# Reading an antibody interface with a Schlafen AlbA-2 domain

The target was a bacterial Schlafen AlbA-2 domain-containing protein: MTKQELQNKLQDMEWEDFEVKLAIGGVPKSVWESVSAFSNTAGGWLIFGIEEKNGIFNIFGVSNPSKIEHEFLNSLNGEKFNIKIRVNSYKYNFDDKIVLAFYIPISKQKPVYFNSLSNSFIRSGSADRRAL

The starting binder was an antibody Fv: VH: QVQLVQSGAEVKKPGSSVKVSCKASGYSFTYSFISWVRQAPGQGLEYLGYILAYNGKTNYNEKFKGRVTITADKSTSTAYMELSSLRSEDTAVYYCARTPRWEFFDESSEVWGQGTMVTVSS VL: DVVMTQSPLSLPVTLGQPASISCRSSQSLLDSNGWTYLNWFQQRPGQSPRRLIYKLSNRDSGVPDRFSGSGSGTDFTLKISRVEAEDVGVYYCMQTLDSNQTFGQGTKLEIK

In silico complex, binder last:
């Protein structure tokens, strides 16, 4: 997917279909809840390097894109979740600000959780909500 | 090209209500914030509140809470601001403004309506 | 409420010369995310307001590069490097850190 195609999608994408994270110091802890929620609901985009304030989004950029990408993908391919989760990974440059985007597919093996069954989430509007 | 077209000028009596419309064209209304700002004659700008048409979420300036109501109709791409219990000091030009949810992209400029003069006099 | 104070309130300038408008907030507009939630607006005579600058220093689309914003957590400056005739109007700063958004009182820029 090209940079322009992503930009066009982001302008018209329904709120439940994406989640943004700043990811300043690494992969945020709340990311795993979003991965569970997208996997259990209808899939969606997880986008790093984006600031959200009062529902308005700006490109902030990630400071160490290779580290964040490596940490995230290793967690999905490792033992973090009760299943292995394969995702498409995209890196974009917006005026020297790097944005990482990952599409999290809906799972055929539900519930998708991390650590314990109580860490199962669903997408409800723009939020991740515990399923049980 | 995004446009916001507001309803025409109104003259109201004290104690009545006014409802100003703001119709959006040339852009997605659903994922934008519509804000309302007023300007009394010869005075500065004053924020009233906003609505997100997607879910109807509003935020109001506390000075106007209880008198201002902001609504949206997605089917007509129109936002409304209603101000009740009108006083002479509510005489102002009322503006709507659209803020997209993405500020960085070129098409993401904030856009303002032309303004609606509301005059409150006996 | 966050109080926004502008100076000067009236700014006569010579065409082609620089202009500088100050804005001060009653509390810091710097958020823990590193952004400073300060915007600048221009209102030409008889026109609707227009956003020039968002989040301290970011020019809105179509705003000439002669406009620039800078500042700290409480002290902000809008600069016009070379004033043109179309720059006549009133300039407002606005904070958006607090949900109860507030404007400065305005600075009227005039050509002398």
């Amino acid at each position: 997917m090209t940079k322009q195609e992503l930009q066009n999608k982001l302008q018209d994408m329904e709120w439940e279909d994406f989640e943004v994270k700043l990811a300043i110091g690494g992969v945020p802890k709340s990311v795993w809840e979003s991965v569970s929620a997208f996997s259990n609901t209808a899939g969606g985009w997880l986008i790093f390097g984006i600031e959200e304030k009062n529902g308005i989004f700006n490109i902030f950029g990630v400071s160490n894109p290779s580290k964040i990408e490596h940490e995230f993908l290793n967690s999905l391919n490792g033992e973090k979740f009760n299943i292995k989760i394969r995702v498409n990974s995209y890196k974009y440059n917006f005026d020297d600000k790097i944005v990482l985007a990952f599409y999290i597919p809906i799972s055929k093996q539900k519930p998708v959780y991390f650590n314990s069954l109580s860490n199962s989430f669903i997408r409800s509007g723009s939020a991740d909500r515990r399923a049980l | 090209q995004v446009q916001l077209v507001q309803s025409g000028a109104e003259v109201k009596k004290p104690g009545s209500s006014v409802k100003v419309s703001c119709k959006a064209s040339g852009y997605s209304f659903t994922y934008s914030f519509i804000s309302w700002v007023r300007q009394a004659p010869g005075q500065g700008l004053e924020y009233l509140g906003y609505i997100l048409a997607y879910n109807g979420k509003t935020n109001y300036n506390e000075k106007f809470k209880g008198r201002v109501t902001i609504t949206a109709d997605k089917s007509t791409s129109t936002a409304y601001m209603e101000l009740s219990s009108l006083r002479s000091e509510d005489t102002a030009v009322y503006y709507c403004a659209r803020t997209p949810r993405w500020e960085f992209f070129d098409e993401s400029s904030e856009v303002w309506g032309q303004g609606t003069m509301v005059t409150v006099s006996s | 409420d966050v109080v926004m104070t502008q100076s000067p309130l009236s700014l006569p300038v010579t065409l082609g010369q620089p202009a500088s408008i100050s804005c001060r907030s009653s509390q810091s507009l710097l958020d823990s995310n590193g952004w400073t939630y300060l915007n600048w607006f221009q209102q030409r005579p008889g026109q609707s307001p227009r956003r020039l600058i968002y989040k301290l220093s970011n020019r809105d689309s179509g705003v000439p590069d002669r406009f620039s914003g800078s500042g700290s957590g409480t002290d902000f400056t809008l600069k016009i490097s070379r004033v043109e005739a179309e720059d006549v109007g009133v300039y407002y700063c606005m904070q958006t850190l607090d949900s109860n958004q507030t404007f400065g009182q305005g600075t009227k820029l005039e050509i002398k």

Initially, the heavy chain covered target helix residues Q7, L10, Q11 and W15 and strand residues F18 and I56 to I59. The light chain reached target E51, K53 and F60. Numbering is sequential along each chain. All structures and outcomes here were computed predictions, untested by experiment. Each step was compared with the baseline, the best design so far.

## Step 1

The substitutions were F to D at heavy position 33, F to G at heavy 105 and Y to I at light 54. Heavy F33 had contacted target G55 and I56, and heavy F105 target Q7, L10 and Q11. Predicted binding was weaker than the baseline's. No reliable pose emerged, but losing aromatic packing was a plausible cause.

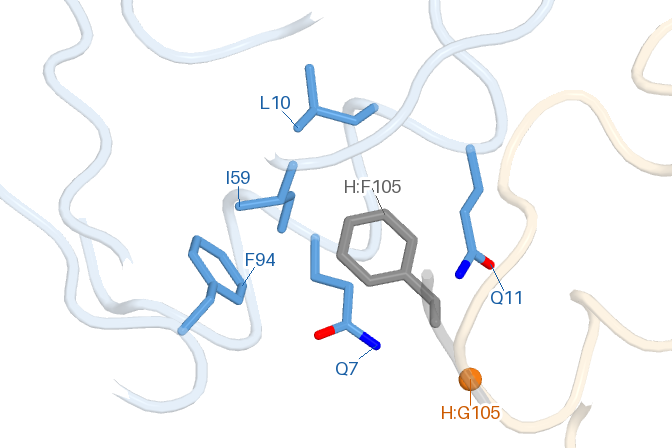
F to G at heavy 105, overlaid on the baseline pose near target Q7, L10 and Q11 (old side chain gray, new orange, target blue). In every panel, a dashed line is a polar contact in that particular model; the text counts only contacts that most of the models share.

## Step 2

This step combined Y to F at heavy position 31, R to P at heavy 101 and T to S at light 96. Heavy Y31 had touched target E14 and W15, while heavy R101 paired backbones with target F57. The modelled interaction weakened. The pose was uncertain, though proline, lacking an amide hydrogen, may have disrupted that pairing.

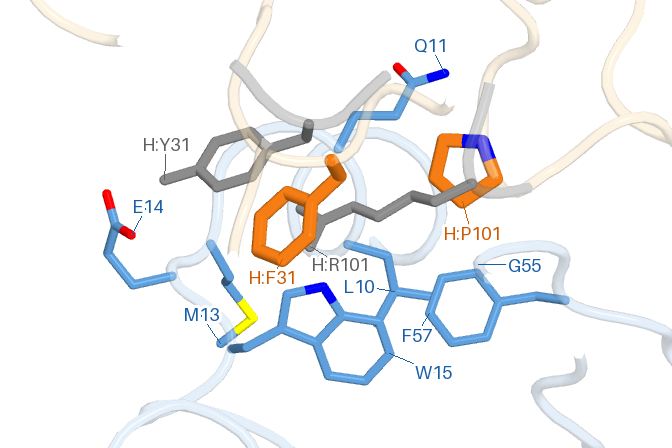
R to P at heavy 101 and Y to F at heavy 31, near target W15 and F57.

## Step 3

The heavy chain received Y to A at position 54, R to N at 101 and F to V at 104. Heavy Y54 and R101 had contacted target W15, and heavy F104 target I59 and F94. This binder was predicted to stick worse. It could not be placed confidently; the smaller side chains probably buried less hydrophobic surface.

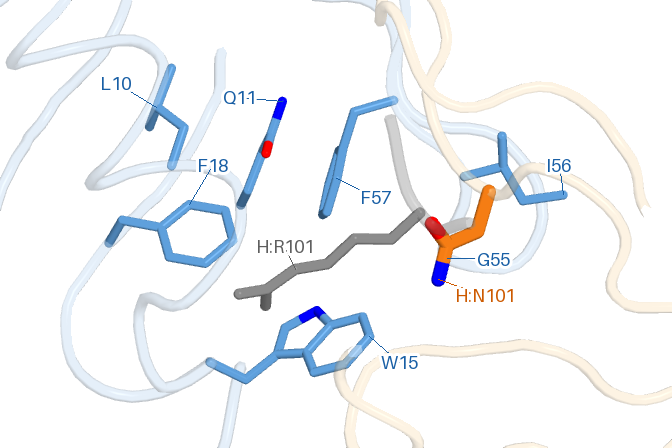
R to N at heavy 101, overlaid on the baseline pose near target W15 and F57.

## Step 4

R to N at heavy position 101 accompanied W to F at heavy 102 and F to I at heavy 104. Heavy W102 had rested against target L10, F18 and F57. Computed binding fell below the baseline's. Without a dependable pose, poorer filling of that hydrophobic patch remained a guess.

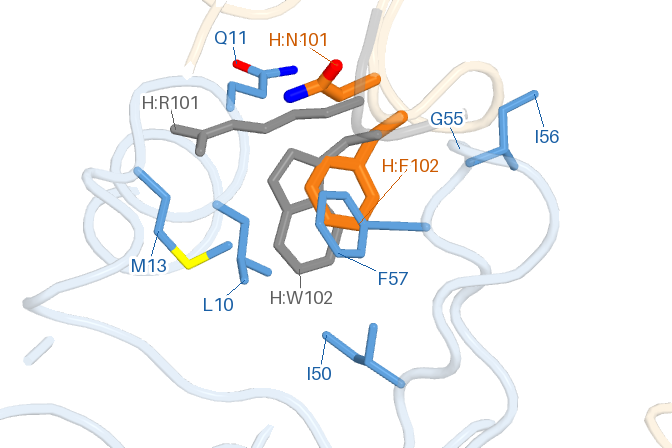
R to N at heavy 101 and W to F at heavy 102, near target L10 and F57.

## Step 5

R to V at heavy position 101 joined T to S at light 96 and L to I at light 97, both peripheral. Heavy R101 had hydrogen-bonded to the target L10 and M13 backbones and contacted target W15, F18 and F57. The predicted interaction strengthened greatly, making this the baseline.

Heavy V101 kept the backbone pairing and lay against target I56 and F57. Heavy Y31 gained hydrogen bonds to the target M13 and W15 backbones. Valine suits strand geometry and may have freed room for that tyrosine, although its contribution was not isolated.

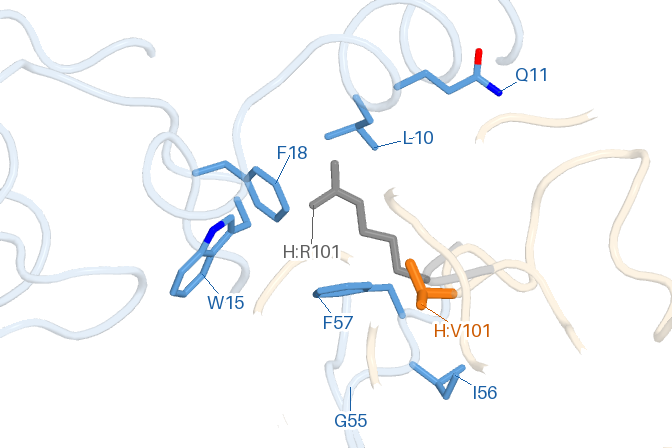
R to V at heavy 101, near target I56 and F57.

## Step 6

The substitutions were Y to F at heavy position 54, N to V at heavy 55 and K to S at light 55. Heavy Y54 had hydrogen-bonded to the target G55 backbone, and light K55 to target N58; heavy N55 touched target W15. Predicted binding was far weaker. No trustworthy pose resulted, but removing polar groups may have cost those bonds.

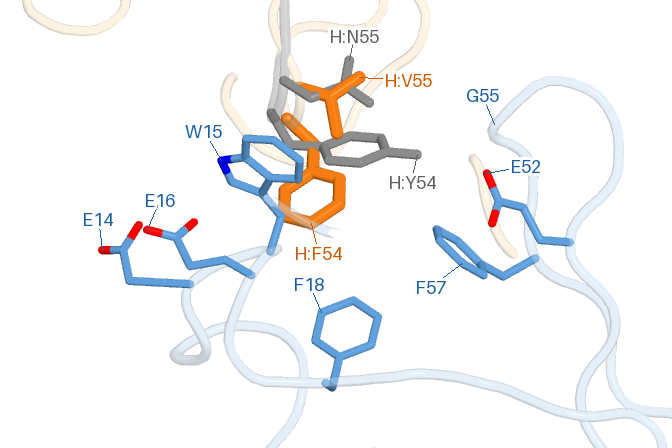
Y to F at heavy 54 and N to V at heavy 55, overlaid on the baseline pose near target W15 and G55.

## Step 7

Next came L to G at heavy position 52, F to L at heavy 105 and S to K at light 99. Heavy L52 had met target G55, and heavy F105 target Q7 and L10. The modelled interaction weakened sharply. Reduced packing was a possible reason, though the pose was unresolved.

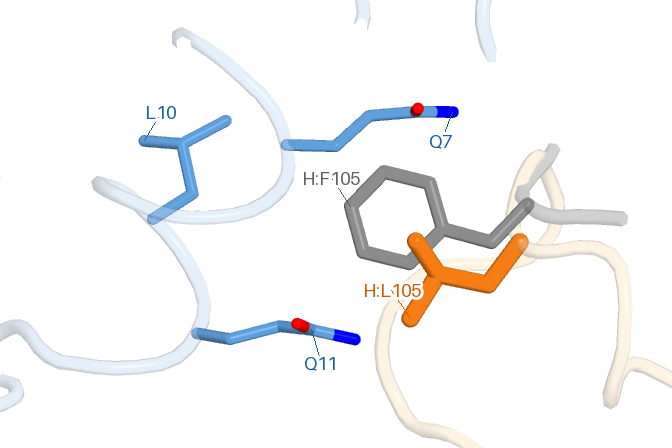
F to L at heavy 105, near target Q7, L10 and Q11.

## Step 8

Y to W at heavy position 31 accompanied N to H at light 33. The tyrosine had bonded to the target M13 and W15 backbones, the asparagine to target E51. This binder was predicted to stick better and became the baseline.

Heavy W31 hydrogen-bonded to the target L10 backbone and spread across target Q11, M13, E14, W15 and F18. Light H33 kept the bond to target E51 and reached target L22. Either larger side chain could have improved packing.

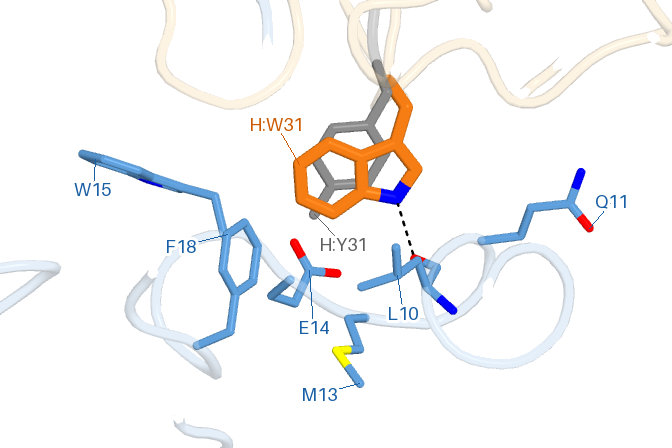
Y to W at heavy 31, near target L10, M13 and W15.

## Step 9

This step combined W to Y at heavy position 31, P to N at heavy 100 and S to T at light 96. Heavy W31 had covered the patch around target M13; the other two had only grazed target I56 and N54, respectively. Predicted binding was stronger, and all three were carried forward.

Heavy Y31 recovered its hydrogen bonds, and heavy E103 regained one to target N58. Neither heavy N100 nor light T96 made steady contact, so any benefit from them was presumably indirect, perhaps through loop shape.

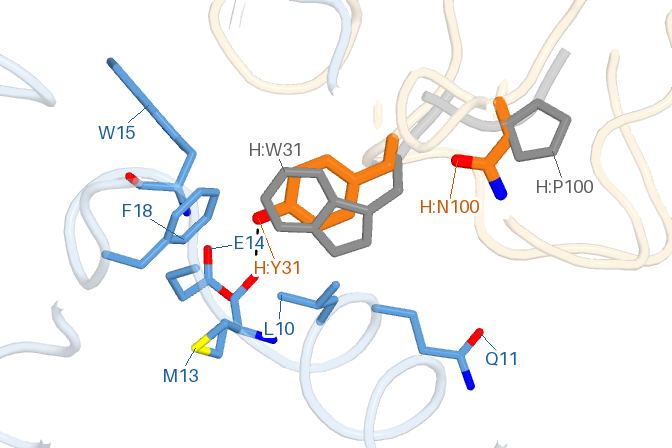
W to Y at heavy 31 and P to N at heavy 100, with target Q11, M13 and W15.

## Step 10

The substitutions were Y to F at heavy position 31, E to P at heavy 103 and H to N at light 33. Heavy E103 had paired backbones with target F57 and bonded to target N58. The computed interaction weakened greatly. The pose was unreliable, but proline may again have disturbed strand pairing.

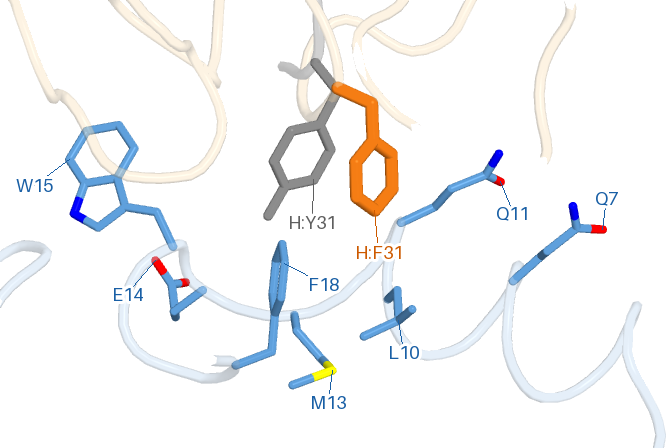
Y to F at heavy 31, near target M13 and W15.

## Step 11

The heavy chain received N to W at position 55 and W to M at 102. The asparagine had touched target W15, the tryptophan target L10, F18 and F57. This binder was expected to stick far worse. With no settled pose, crowding at heavy 55 and lost aromatic packing both remained possible.

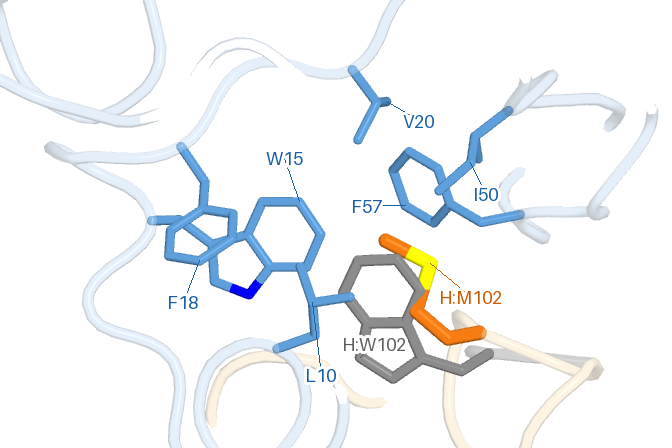
W to M at heavy 102, near target L10, F18 and F57.

## Step 12

The heavy substitutions were Y to F at position 31, L to G at 52 and W to F at 102. Their respective target partners had included M13, G55 and F57. Predicted binding was far weaker.

Heavy F31 still packed but lacked tyrosine's hydrogen bonds, heavy G52 lost contact, and heavy Y54 and N55 lost interactions with target W15. Heavy F102 kept tryptophan's partners, perhaps fitting less snugly. Several losses probably added up.

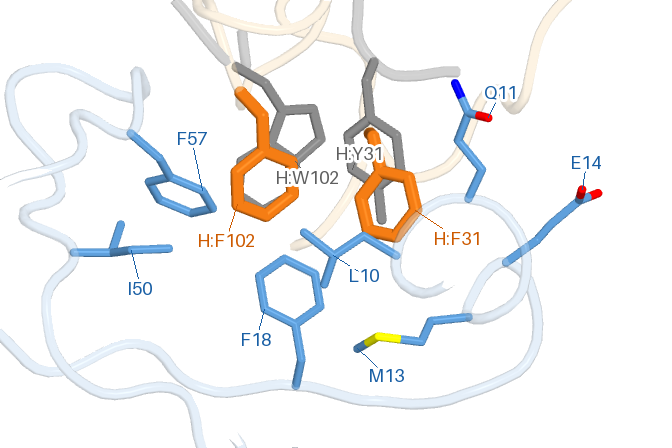
Y to F at heavy 31 and W to F at heavy 102, near target L10, M13 and F18.

## Step 13

The heavy chain received Y to A at position 54, F to V at 104 and D to K at 106. Heavy Y54 had contacted target W15, heavy F104 had nestled among target L10, I50, I59 and F94, and heavy D106 had formed a salt bridge with target K3. The modelled interaction weakened sharply. No pose was dependable; lost packing and charge repulsion were plausible causes.

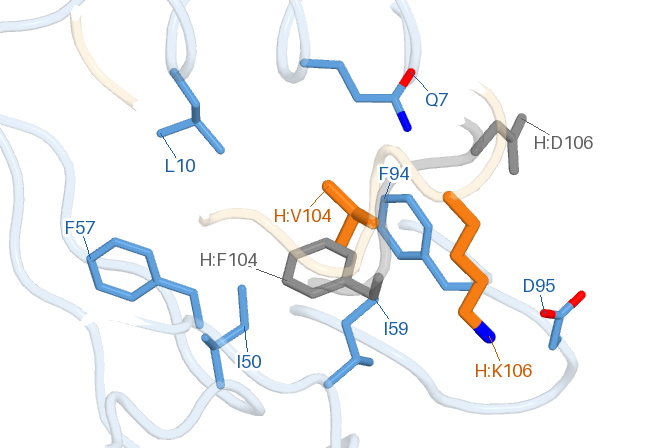
F to V at heavy 104 and D to K at heavy 106, near target Q7, I59 and F94.

## Step 14

Y to S at heavy position 31 joined V to I at heavy 101 and H to N at light 33. Their respective hydrogen-bond partners had included target M13, F57 and E51. This binder was predicted to stick about as well as the baseline, which was retained.

Heavy I101 and light N33 preserved their bonds, while heavy S31 merely brushed target E14 and heavy Y54 lost its hydrogen bonds. New contacts, including one between heavy T30 and target E14, may have compensated.

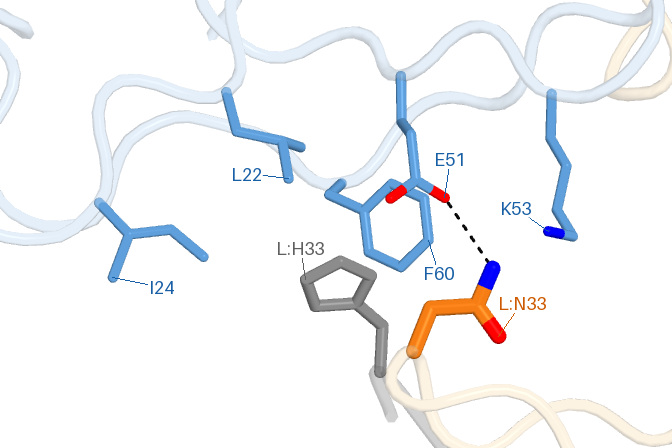
H to N at light 33, near target L22, E51 and F60.

## Step 15

The substitutions were Y to F at heavy position 27, Y to T at heavy 54 and Y to D at light 37. Only heavy Y54 had made substantial contact, with target W15, G55 and F57. Predicted binding was weaker. Heavy T54 touched only target W15, probably for lack of reach, and light K55 lost its bond to target N58.

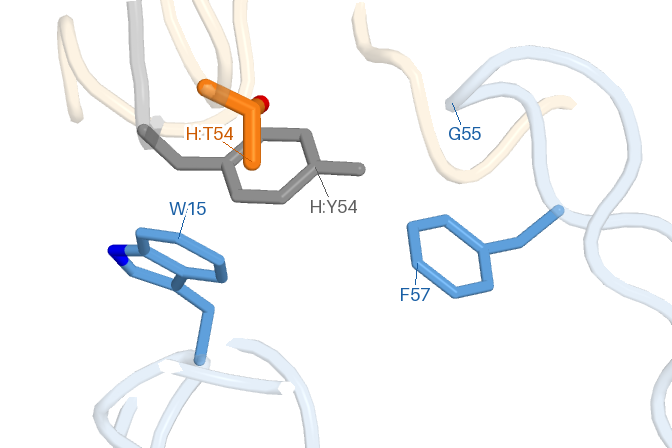
Y to T at heavy 54, near target W15, G55 and F57.

## Step 16

The heavy chain received Y to S at position 31, E to Y at 103 and D to Y at 106. The two acids had engaged target N58 and K3, respectively. The computed interaction weakened greatly. The pose was uncertain, but heavy S31 had been tolerated in step 14, so suspicion fell on replacing the acids.

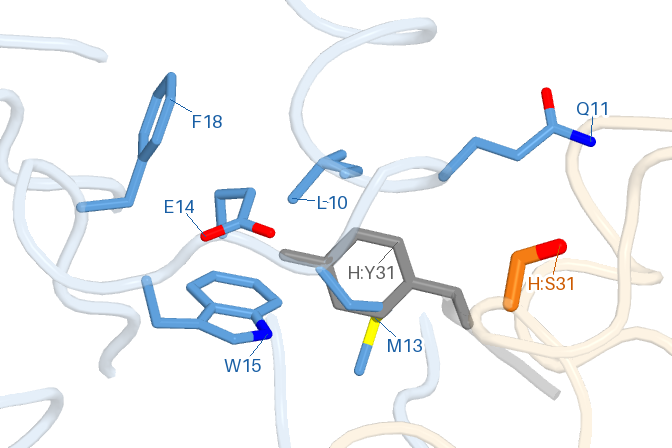
Y to S at heavy 31, near target Q11, M13 and W15.

## What this target wants

The best design came from step 9, with predicted binding far stronger than at the start. It carried heavy N100 and V101 and light H33 and I97: VH: QVQLVQSGAEVKKPGSSVKVSCKASGYSFTYSFISWVRQAPGQGLEYLGYILAYNGKTNYNEKFKGRVTITADKSTSTAYMELSSLRSEDTAVYYCARTNVWEFFDESSEVWGQGTMVTVSS VL: DVVMTQSPLSLPVTLGQPASISCRSSQSLLDSHGWTYLNWFQQRPGQSPRRLIYKLSNRDSGVPDRFSGSGSGTDFTLKISRVEAEDVGVYYCMQTIDSNQTFGQGTKLEIK

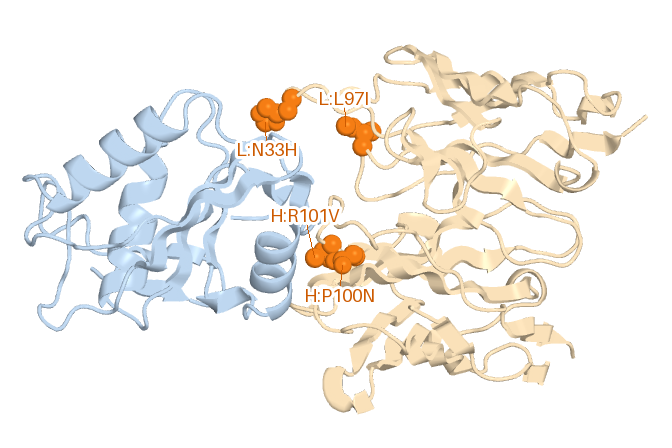
The final complex, with the target pale blue, the binder pale orange and side chains differing from the start as orange spheres.

The predictions favored a heavy CDR3 loop that paired backbones with target F57 through positions 101 and 103. They preferred a compact, branched hydrophobic residue at heavy 101, large aromatics at heavy 102, 104 and 105 around target L10, and acids at heavy 103 and 106 facing target N58 and K3. Heavy L52 and Y54 and a hydrogen-bonding residue at light 33, facing target E51, supported this core, while heavy 31 accepted more variety.

Because substitutions came in groups, these preferences were inferred. The predictions disfavored variants with proline at the pairing positions, smaller replacements for the core aromatics, glycine at heavy 52 or positive charge facing target K3.